# Designing a minibinder against a Streptococcus 4'-phosphopantetheinyl transferase family protein

Target sequence: MQIQELLFESYKTNHIRMFIAESTDFSSSFSMLKLILKKYFNYNIRTNDIGYGKYGKPYLKNTNIHYNISHSGSYLVVAISTMEIGVDIQIVKKKIMWDYFFSENEISLVKKSFNDYNLGFSVLWSCKESYLKKIGSGLVVDFSTILFKVLSEFIYYDGNIINWTIFERGSEQYVLSFCLGSNYYDKF

Starting binder: MKKIIKIAFEPADDKEKAIEELKEQIKENLDVSDEEVDILVDLIADLHDDWIIPQKVTEFEAEEE

Modelled complex:
């Protein structure tokens, strides 16, 4: 099993550490979380230390450690934070039905911002997912109510910053995004 | 005019039942092929596949923009 810590040079925050592994290396997302907390944070957990919010968002009981987990394709990502966080990893899918979820203005924004439309829609989807996971309000509903003005590296929305990046492994492309409150970013 | 899907979720006891109910909602609200149903199920399930508790659809709308 090999866990890699992700280092993002394009932003500075002391509030988040992120880890990636192949999903086949772990029997569960809990087993990866447990290993990360033990190895990097000297913190031991058991399954009964996991609580669930009203809409099912998992959290660690009786601690200020926040986490969020995402998996897509071959990879599992765990984010550990001192603050509430949403993380999303999204394999770029070749077959497009994303536009059933986006307004004409959002479709235009993607096509303006990206030559590869599958990639652009995957970015938009992942950024919205990380935002929804950060706020933990359940998977409400209407992606068209989350309206970004631009798909730049940093997306400011509703007091939050969403940061996204793309990486490639073999023939697969992935979008990785996370969302934190804008108060927790250091200025560059 | 294209239709935009709007969905609400809540925790569910049975993931397989929740998926079958989602397929029925898609077929009832959209004129799509069986292959397209499977693609939409995969996209919609992706919205909540990282939550440990299964989710079921509580609202499904397909509105013309």
């Amino acid at each position: 099993m090999q866990i890699q810590e992700l280092l993002f040079e394009s932003y500075k925050t002391n509030h988040i550490r992120m880890f990636i592994a192949e999903s086949t290396d772990f029997s569960s997302s809990f087993s990866m979380l447990k290993l990360i907390l033990k190895k990097y944070f000297n913190y031991n957990i058991r399954t009964n230390d996991i609580g669930y919010g009203k809409y099912g968002k998992p959290y660690l009981k009786n601690t200020n450690i926040h986490y969020n987990i995402s998996h897509s394709g071959s990879y599992l990502v765990v984010a550990i934070s001192t603050m509430e966080i949403g993380v999303d990893i999204q394999i770029v899918k070749k077959k497009i039905m994303w536009d059933y979820f986006f307004s004409e203005n959002e479709i235009s924004l993607v096509k303006k911002s990206f030559n590869d439309y599958n990639l652009g829609f995957s970015v938009l989807w992942s950024c919205k997912e990380s935002y929804l996971k950060k706020i933990g309000s359940g998977l409400v509903v209407d992606f068209s109510t989350i309206l970004f003005k631009v798909l730049s590296e940093f997306i400011y929305y509703d007091g939050n910053i969403i940061n996204w990046t793309i990486f490639e492994r073999g023939s697969e492309q992935y979008v990785l995004s996370f969302c934190l409150g804008s108060n927790y970013y250091d200025k560059f | 005019m294209k239709k935009i899907i709007k969905i609400a979720f809540e925790p569910a006891d049975d993931k397989e039942k929740a998926i079958e109910e989602l397929k029925e909602q898609i077929k009832e609200n959209l004129d799509v092929s069986d292959e397209e149903v499977d693609i939409l199920v995969d996209l919609i399930a992706d919205l909540h596949d990282d939550w440990i508790i299964p989710q079921k659809v509580t609202e499904f709308e397909a509105e013309e923009e």

All structures and binding effects here are predicted by computer, not measured.

## Trial 1: I5Q+F9S+D49A

Hypothetically, would I5Q+F9S+D49A make binding worse or better? Worse than the start, the prediction says, with no reliable pose. Binder Ile5 pairs backbones with target Tyr100 and rests against Tyr100 and Phe101, an aromatic patch that may suit polar glutamine poorly. Binder Phe9 and Asp49 make little contact, though their mutations could also matter. The start remains the incumbent, the best design so far, on which each trial builds.

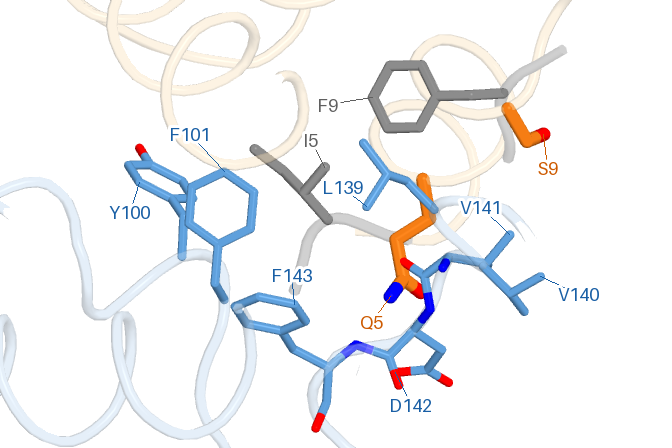
I5Q+F9S near target Tyr100, Phe101 and Leu139 to Phe143, with old side chains gray, new ones orange and target residues blue. Here and below, any dashes link polar atoms that lie close in one sampled model; the description keeps to bonds found in a majority of the models.

## Trial 2: I4T+A8I

Should you prioritize I4T+A8I? No, predicted binding falls, and the binder's placement becomes uncertain. Binder Ile4 only grazes target Tyr100, Phe102 and Ser103, as binder Ala8 does target Leu139, so contacts do not explain the loss.

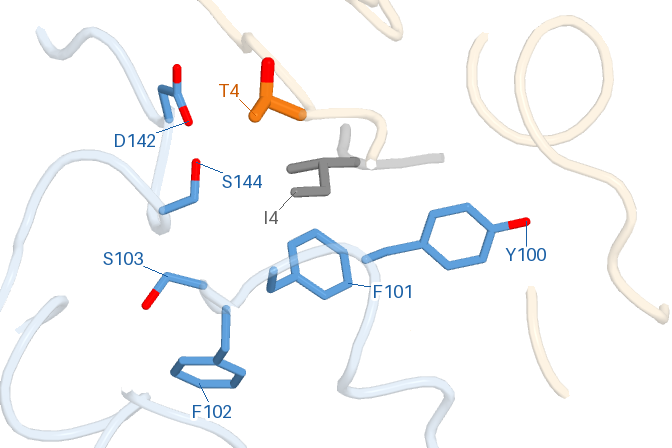
I4T near target Tyr100, Phe102 and Ser103.

## Trial 3: E36Y+D50Y+W51Y

Briefly, what does E36Y+D50Y+W51Y do to predicted binding? It impairs it, leaving no trustworthy pose. Binder Glu36 touches target Met97, and binder Trp51 lies against target Gly56, Lys57, Lys133 and Gly136. Binder Asp50 hydrogen-bonds to target Ser70 and His71 and forms a salt bridge with Lys133. Tyrosine cannot keep that bridge, which is one possible cause.

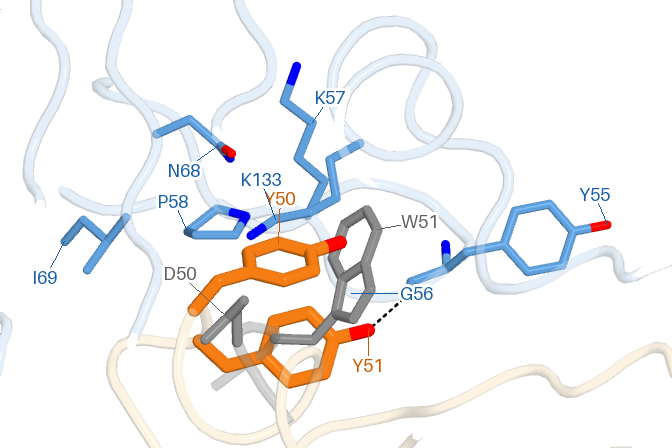
D50Y+W51Y near target Gly56, Ile69 and Lys133.

## Trial 4: L40P+L47Y

Does L40P+L47Y weaken predicted binding? Yes, and no dependable complex emerges. Binder Leu40 sits against target Met97, Tyr100 and Phe101, and binder Leu47 against target Trp125, Glu129 and Phe143. Proline may disrupt the binder's second helix, while tyrosine may be too bulky in the following loop.

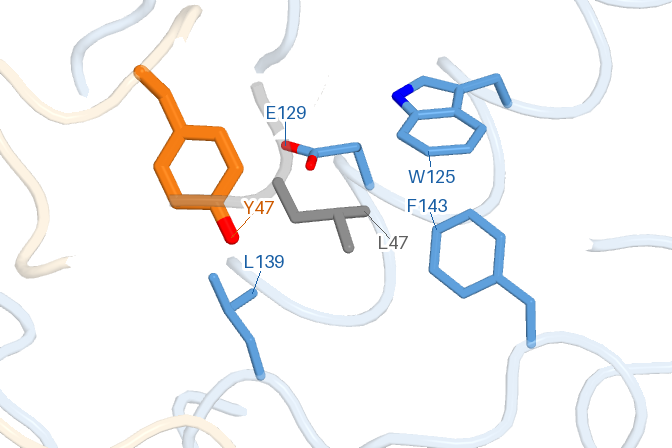
L47Y near target Trp125, Glu129 and Phe143.

## Trial 5: L40A+I53H

How does L40A+I53H fare against the incumbent? It is predicted to fare worse, with no clear placement. Alanine probably underfills the hydrophobic patch that binder Leu40 covers, although replacing binder Ile53, which touches target Tyr52, may contribute.

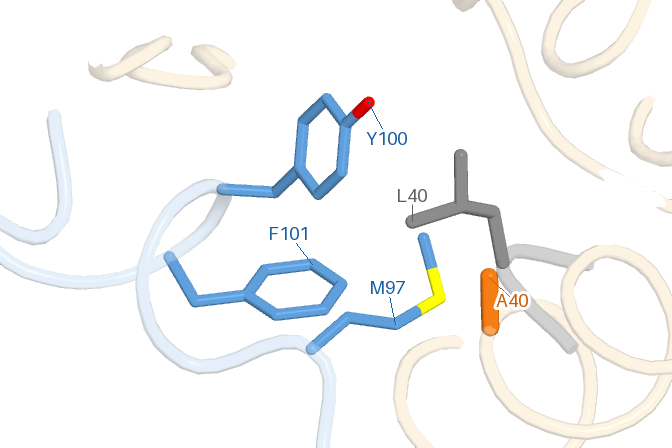
L40A near target Met97, Tyr100 and Phe101.

## Trial 6: K6E+F9H

Would K6E+F9H make binding worse or better? Worse, as modelled, and the pose is unresolved. Binder Lys6, on the strand, forms a salt bridge with target Asp142, so glutamate plausibly turns attraction into repulsion. Binder Phe9 has no consistent contact to lose.

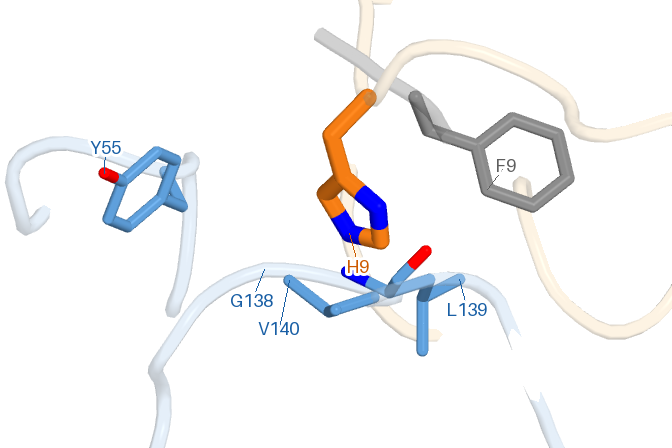
F9H near target Tyr55, Gly138 and Leu139.

## Trial 7: I39V+D46I+I53M

Is I39V+D46I+I53M worth prioritizing? No, expected binding falls, without a reliable pose. Binder Ile39 and Ile53 touch target Met97 and Tyr52, respectively. Binder Asp46 hydrogen-bonds to target Trp125 but lies near the like charge of Glu129. Isoleucine would remove both bond and repulsion, and no single cause stands out.

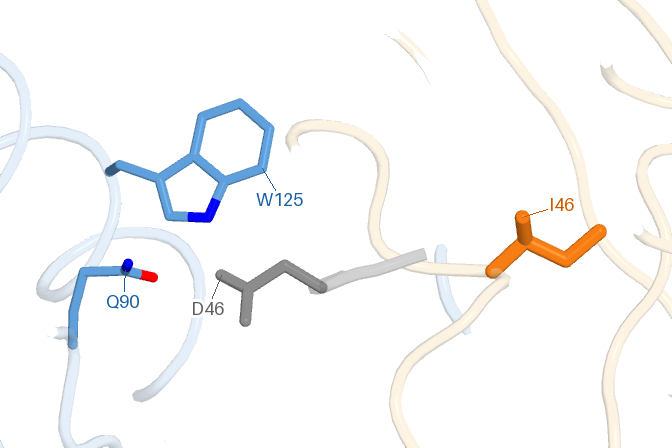
D46I near target Gln90 and Trp125.

## Trial 8: A8R+L43Q+W51K

In brief, how does A8R+L43Q+W51K affect predicted binding? It improves it, and this variant becomes the incumbent. Binder Arg8 lies along target Leu139 and Val140, where alanine hardly reached. In the helix, binder Gln43 keeps leucine's contacts with target Phe101 and Trp125, adds Ile96 and Met97, and hydrogen-bonds to the Met97 backbone. Binder Lys51 trades tryptophan's broader packing for contact with target Tyr55 and Gly56, including a hydrogen bond to the Tyr55 backbone. These polar bonds may help, but the credit cannot be divided.

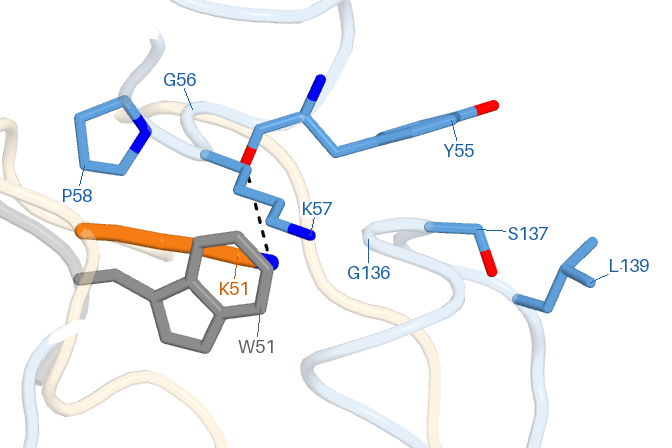
W51K near target Tyr55, Gly56 and Lys57.

## Trial 9: I4L+P11E+E36K

Does I4L+P11E+E36K weaken binding? Yes, predicted binding drops sharply, with no convincing pose. Binder Ile4 now touches target Ser144, binder Pro11 brushes target Lys54, and binder Glu36 meets target Met97. These modest contacts do not explain so large a loss.

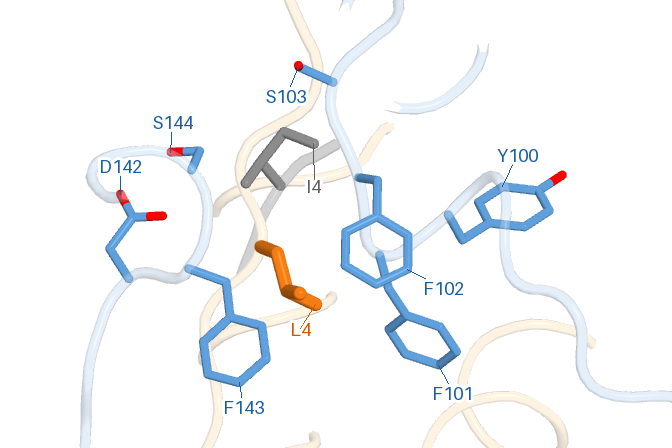
I4L near target Phe102, Ser103 and Ser144.

## Trial 10: K6R

How does K6R compare with the incumbent? It fares far worse in the prediction and cannot be placed reliably. Binder Lys6 rests against target Asp142. Arginine keeps the positive charge, so side-chain shape presumably matters here too.

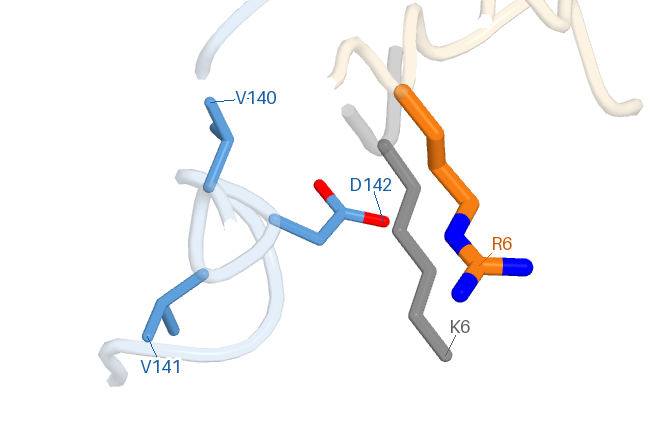
K6R near target Val140, Val141 and Asp142.

## Trial 11: F9L+E10R

Would F9L+E10R leave binding worse or better? Worse, by prediction, with an uncertain pose. Binder Phe9 now pairs backbones with target Gly138, while binder Glu10 has no lasting contact. Leucine could make the same backbone bond, so contacts offer no clear explanation.

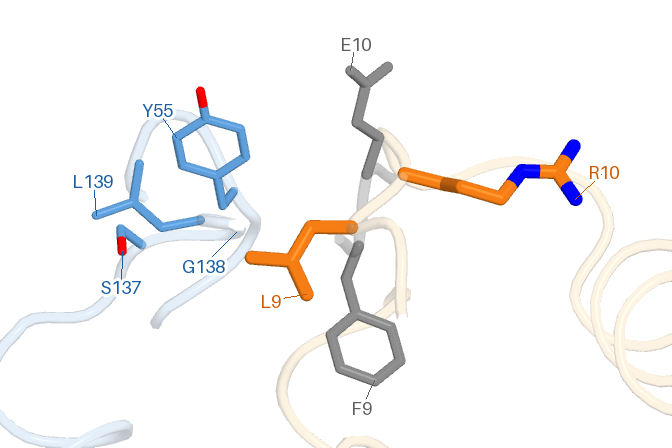
F9L+E10R near target Tyr55, Gly138 and Leu139.

## Trial 12: I7V+F9L

Should you prioritize I7V+F9L? Yes, predicted binding rises, and both mutations join the incumbent. Binder Val7 keeps the backbone bond to target Val141, while binder Leu9 pairs with target Leu139 instead of Gly138. Elsewhere, binder His48 gains hydrogen bonds to target Glu129. Smaller strand side chains may let the binder settle differently. Since F9L is tolerated here, E10R may explain the previous loss, unless I7V compensates for F9L.

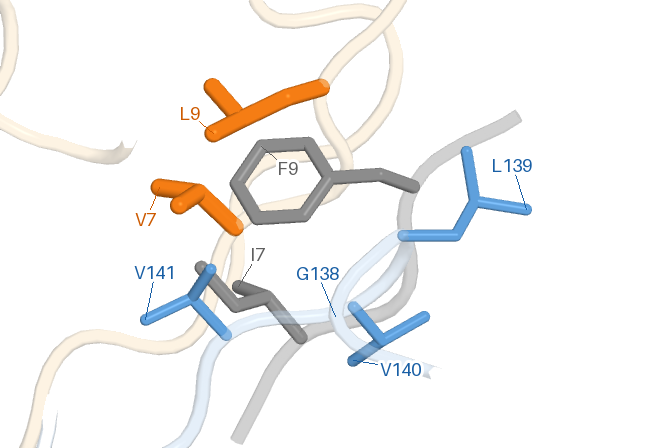
I7V+F9L near target Gly138 to Val141.

## Trial 13: Q43F+H48D

Briefly, what does Q43F+H48D do to computed binding? It impairs it. Binder Phe43 touches more of the target, including Trp98, Phe101 and Trp125, but loses glutamine's hydrogen bond to Met97. Binder Asp48 gives up histidine's bonds to target Glu129 and Gly138 and finds no stable partner, perhaps repelled by Glu129. The extra packing apparently cannot offset these losses.

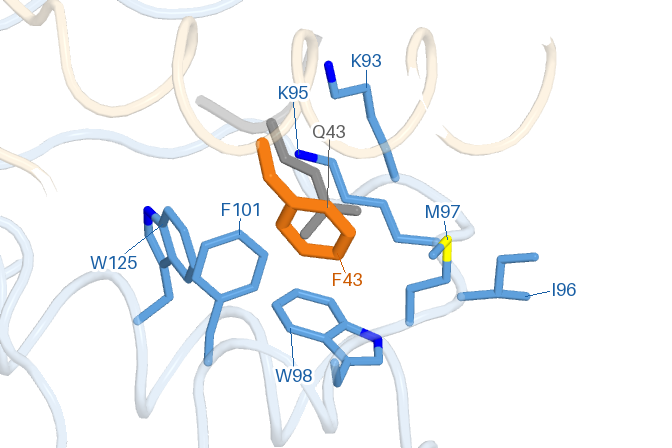
Q43F near target Met97, Trp98, Phe101 and Trp125.

## Trial 14: D42G+I52V

Does D42G+I52V weaken predicted binding? Yes, greatly. Binder Val52 gains contact with target Tyr52, whereas isoleucine only skimmed target Ser29. However, binder Gly42 loses aspartate's salt bridge to target Lys93 and may loosen the helix, making it the likelier cause.

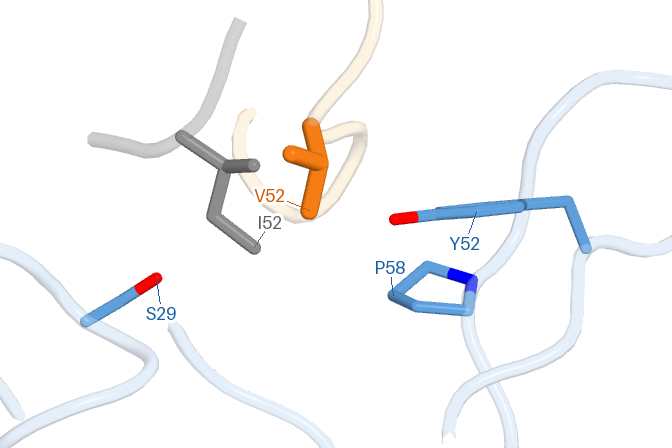
I52V near target Ser29, Tyr52 and Pro58.

## Trial 15: I52D

How does I52D fare against the incumbent? It is predicted to fare better and is carried forward. Binder Asp52 nestles against target Ser28 and Ser29, hydrogen-bonding to the Ser29 side chain and the backbones of Ser29 and Phe30. A carboxylate accepts bonds that isoleucine cannot, which likely explains the gain. Neighbouring binder Lys51 also gains a hydrogen bond to target Ser23.

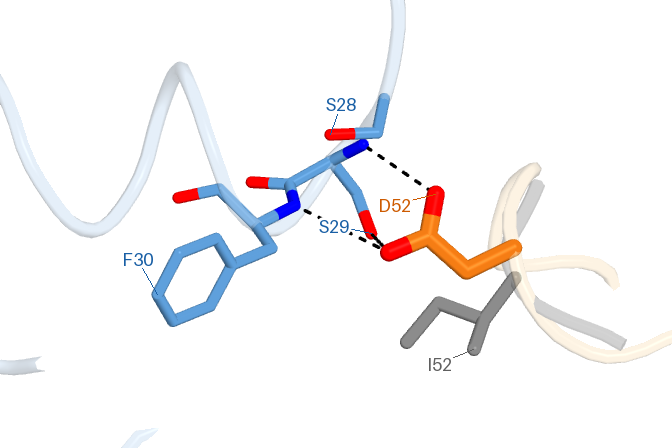
I52D near target Ser28, Ser29 and Phe30.

## Trial 16: L47P+K51Y

Hypothetically, would L47P+K51Y make binding worse or better? Far worse, as modelled. Binder Pro47 still touches target Glu129 but loses leucine's contacts with Trp125, Val141 and Phe143. Binder Tyr51 leaves target Ser23, Ser28, His71 and Leu76 for a patch around Gly56 and Lys133. Lost hydrophobic packing and lost hydrogen bonds to target Ser23 may both contribute.

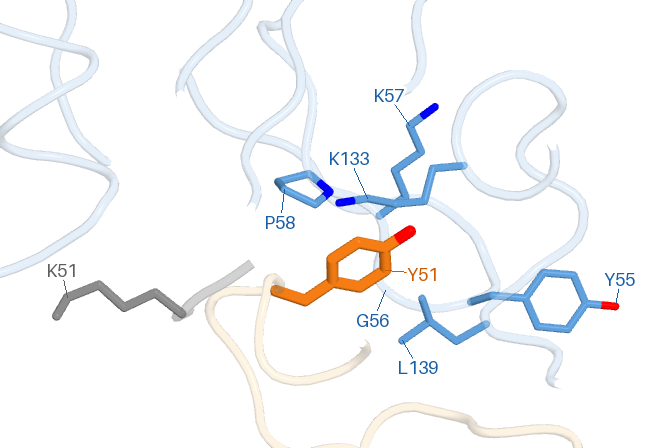
K51Y near target Gly56, Pro58 and Lys133.

## Trial 17: L9A+L30F+D42L

Does L9A+L30F+D42L deserve priority? No, expected binding falls steeply, leaving no credible pose. Binder Leu9 pairs backbones with target Leu139, and binder Leu30 touches target Tyr100. Replacing binder Asp42 again removes the charge that pairs with target Lys93, a suggestive pattern, though neither trial isolates it.

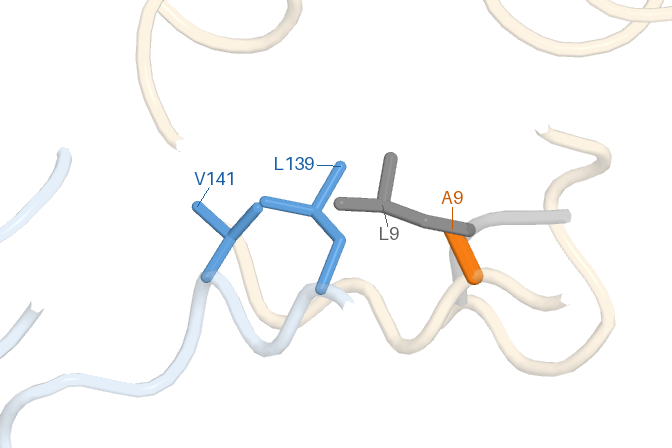
L9A near target Leu139 and Val141.

## The overall best design

The trial 15 design, carrying I7V+A8R+F9L+L43Q+W51K+I52D, is predicted to bind far better than the start, with a confidently modelled interface.

Final binder: MKKIIKVRLEPADDKEKAIEELKEQIKENLDVSDEEVDILVDQIADLHDDKDIPQKVTEFEAEEE

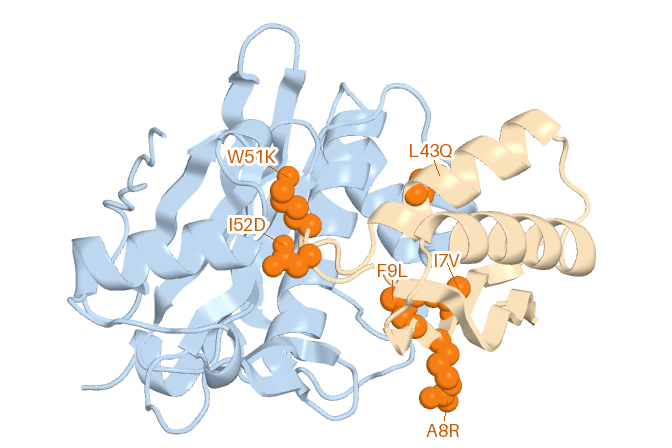
The final complex, with the target pale blue, the binder pale orange and side chains that differ from the start as orange spheres.

## What this target wants from a binder

The predictions favor a binder strand whose Ile5, Val7 and Leu9 pair backbones with target Tyr100, Val141 and Leu139. Alongside them, binder Lys6 meets target Asp142, and the long binder Arg8 covers target Leu139 and Val140. Aliphatic side chains suit the hydrophobic patches: binder Ile5 and Leu40 at target Tyr100 and Phe101, and binder Leu47 at target Trp125 and Phe143.

Around this core, the predictions favor polar partners. Binder Asp42, Gln43, His48, Lys51 and Asp52 engage target Lys93, Met97, Glu129, Ser23 and Ser29, respectively. Of these, only Asp52 has its benefit isolated by a single mutation.

The predictions argue against arginine at binder position 6. More tentatively, because the mutations come in combinations, they disfavor glutamate there, shrinking binder Leu40, proline at binder positions 40 or 47, and removing the charge of binder Asp42.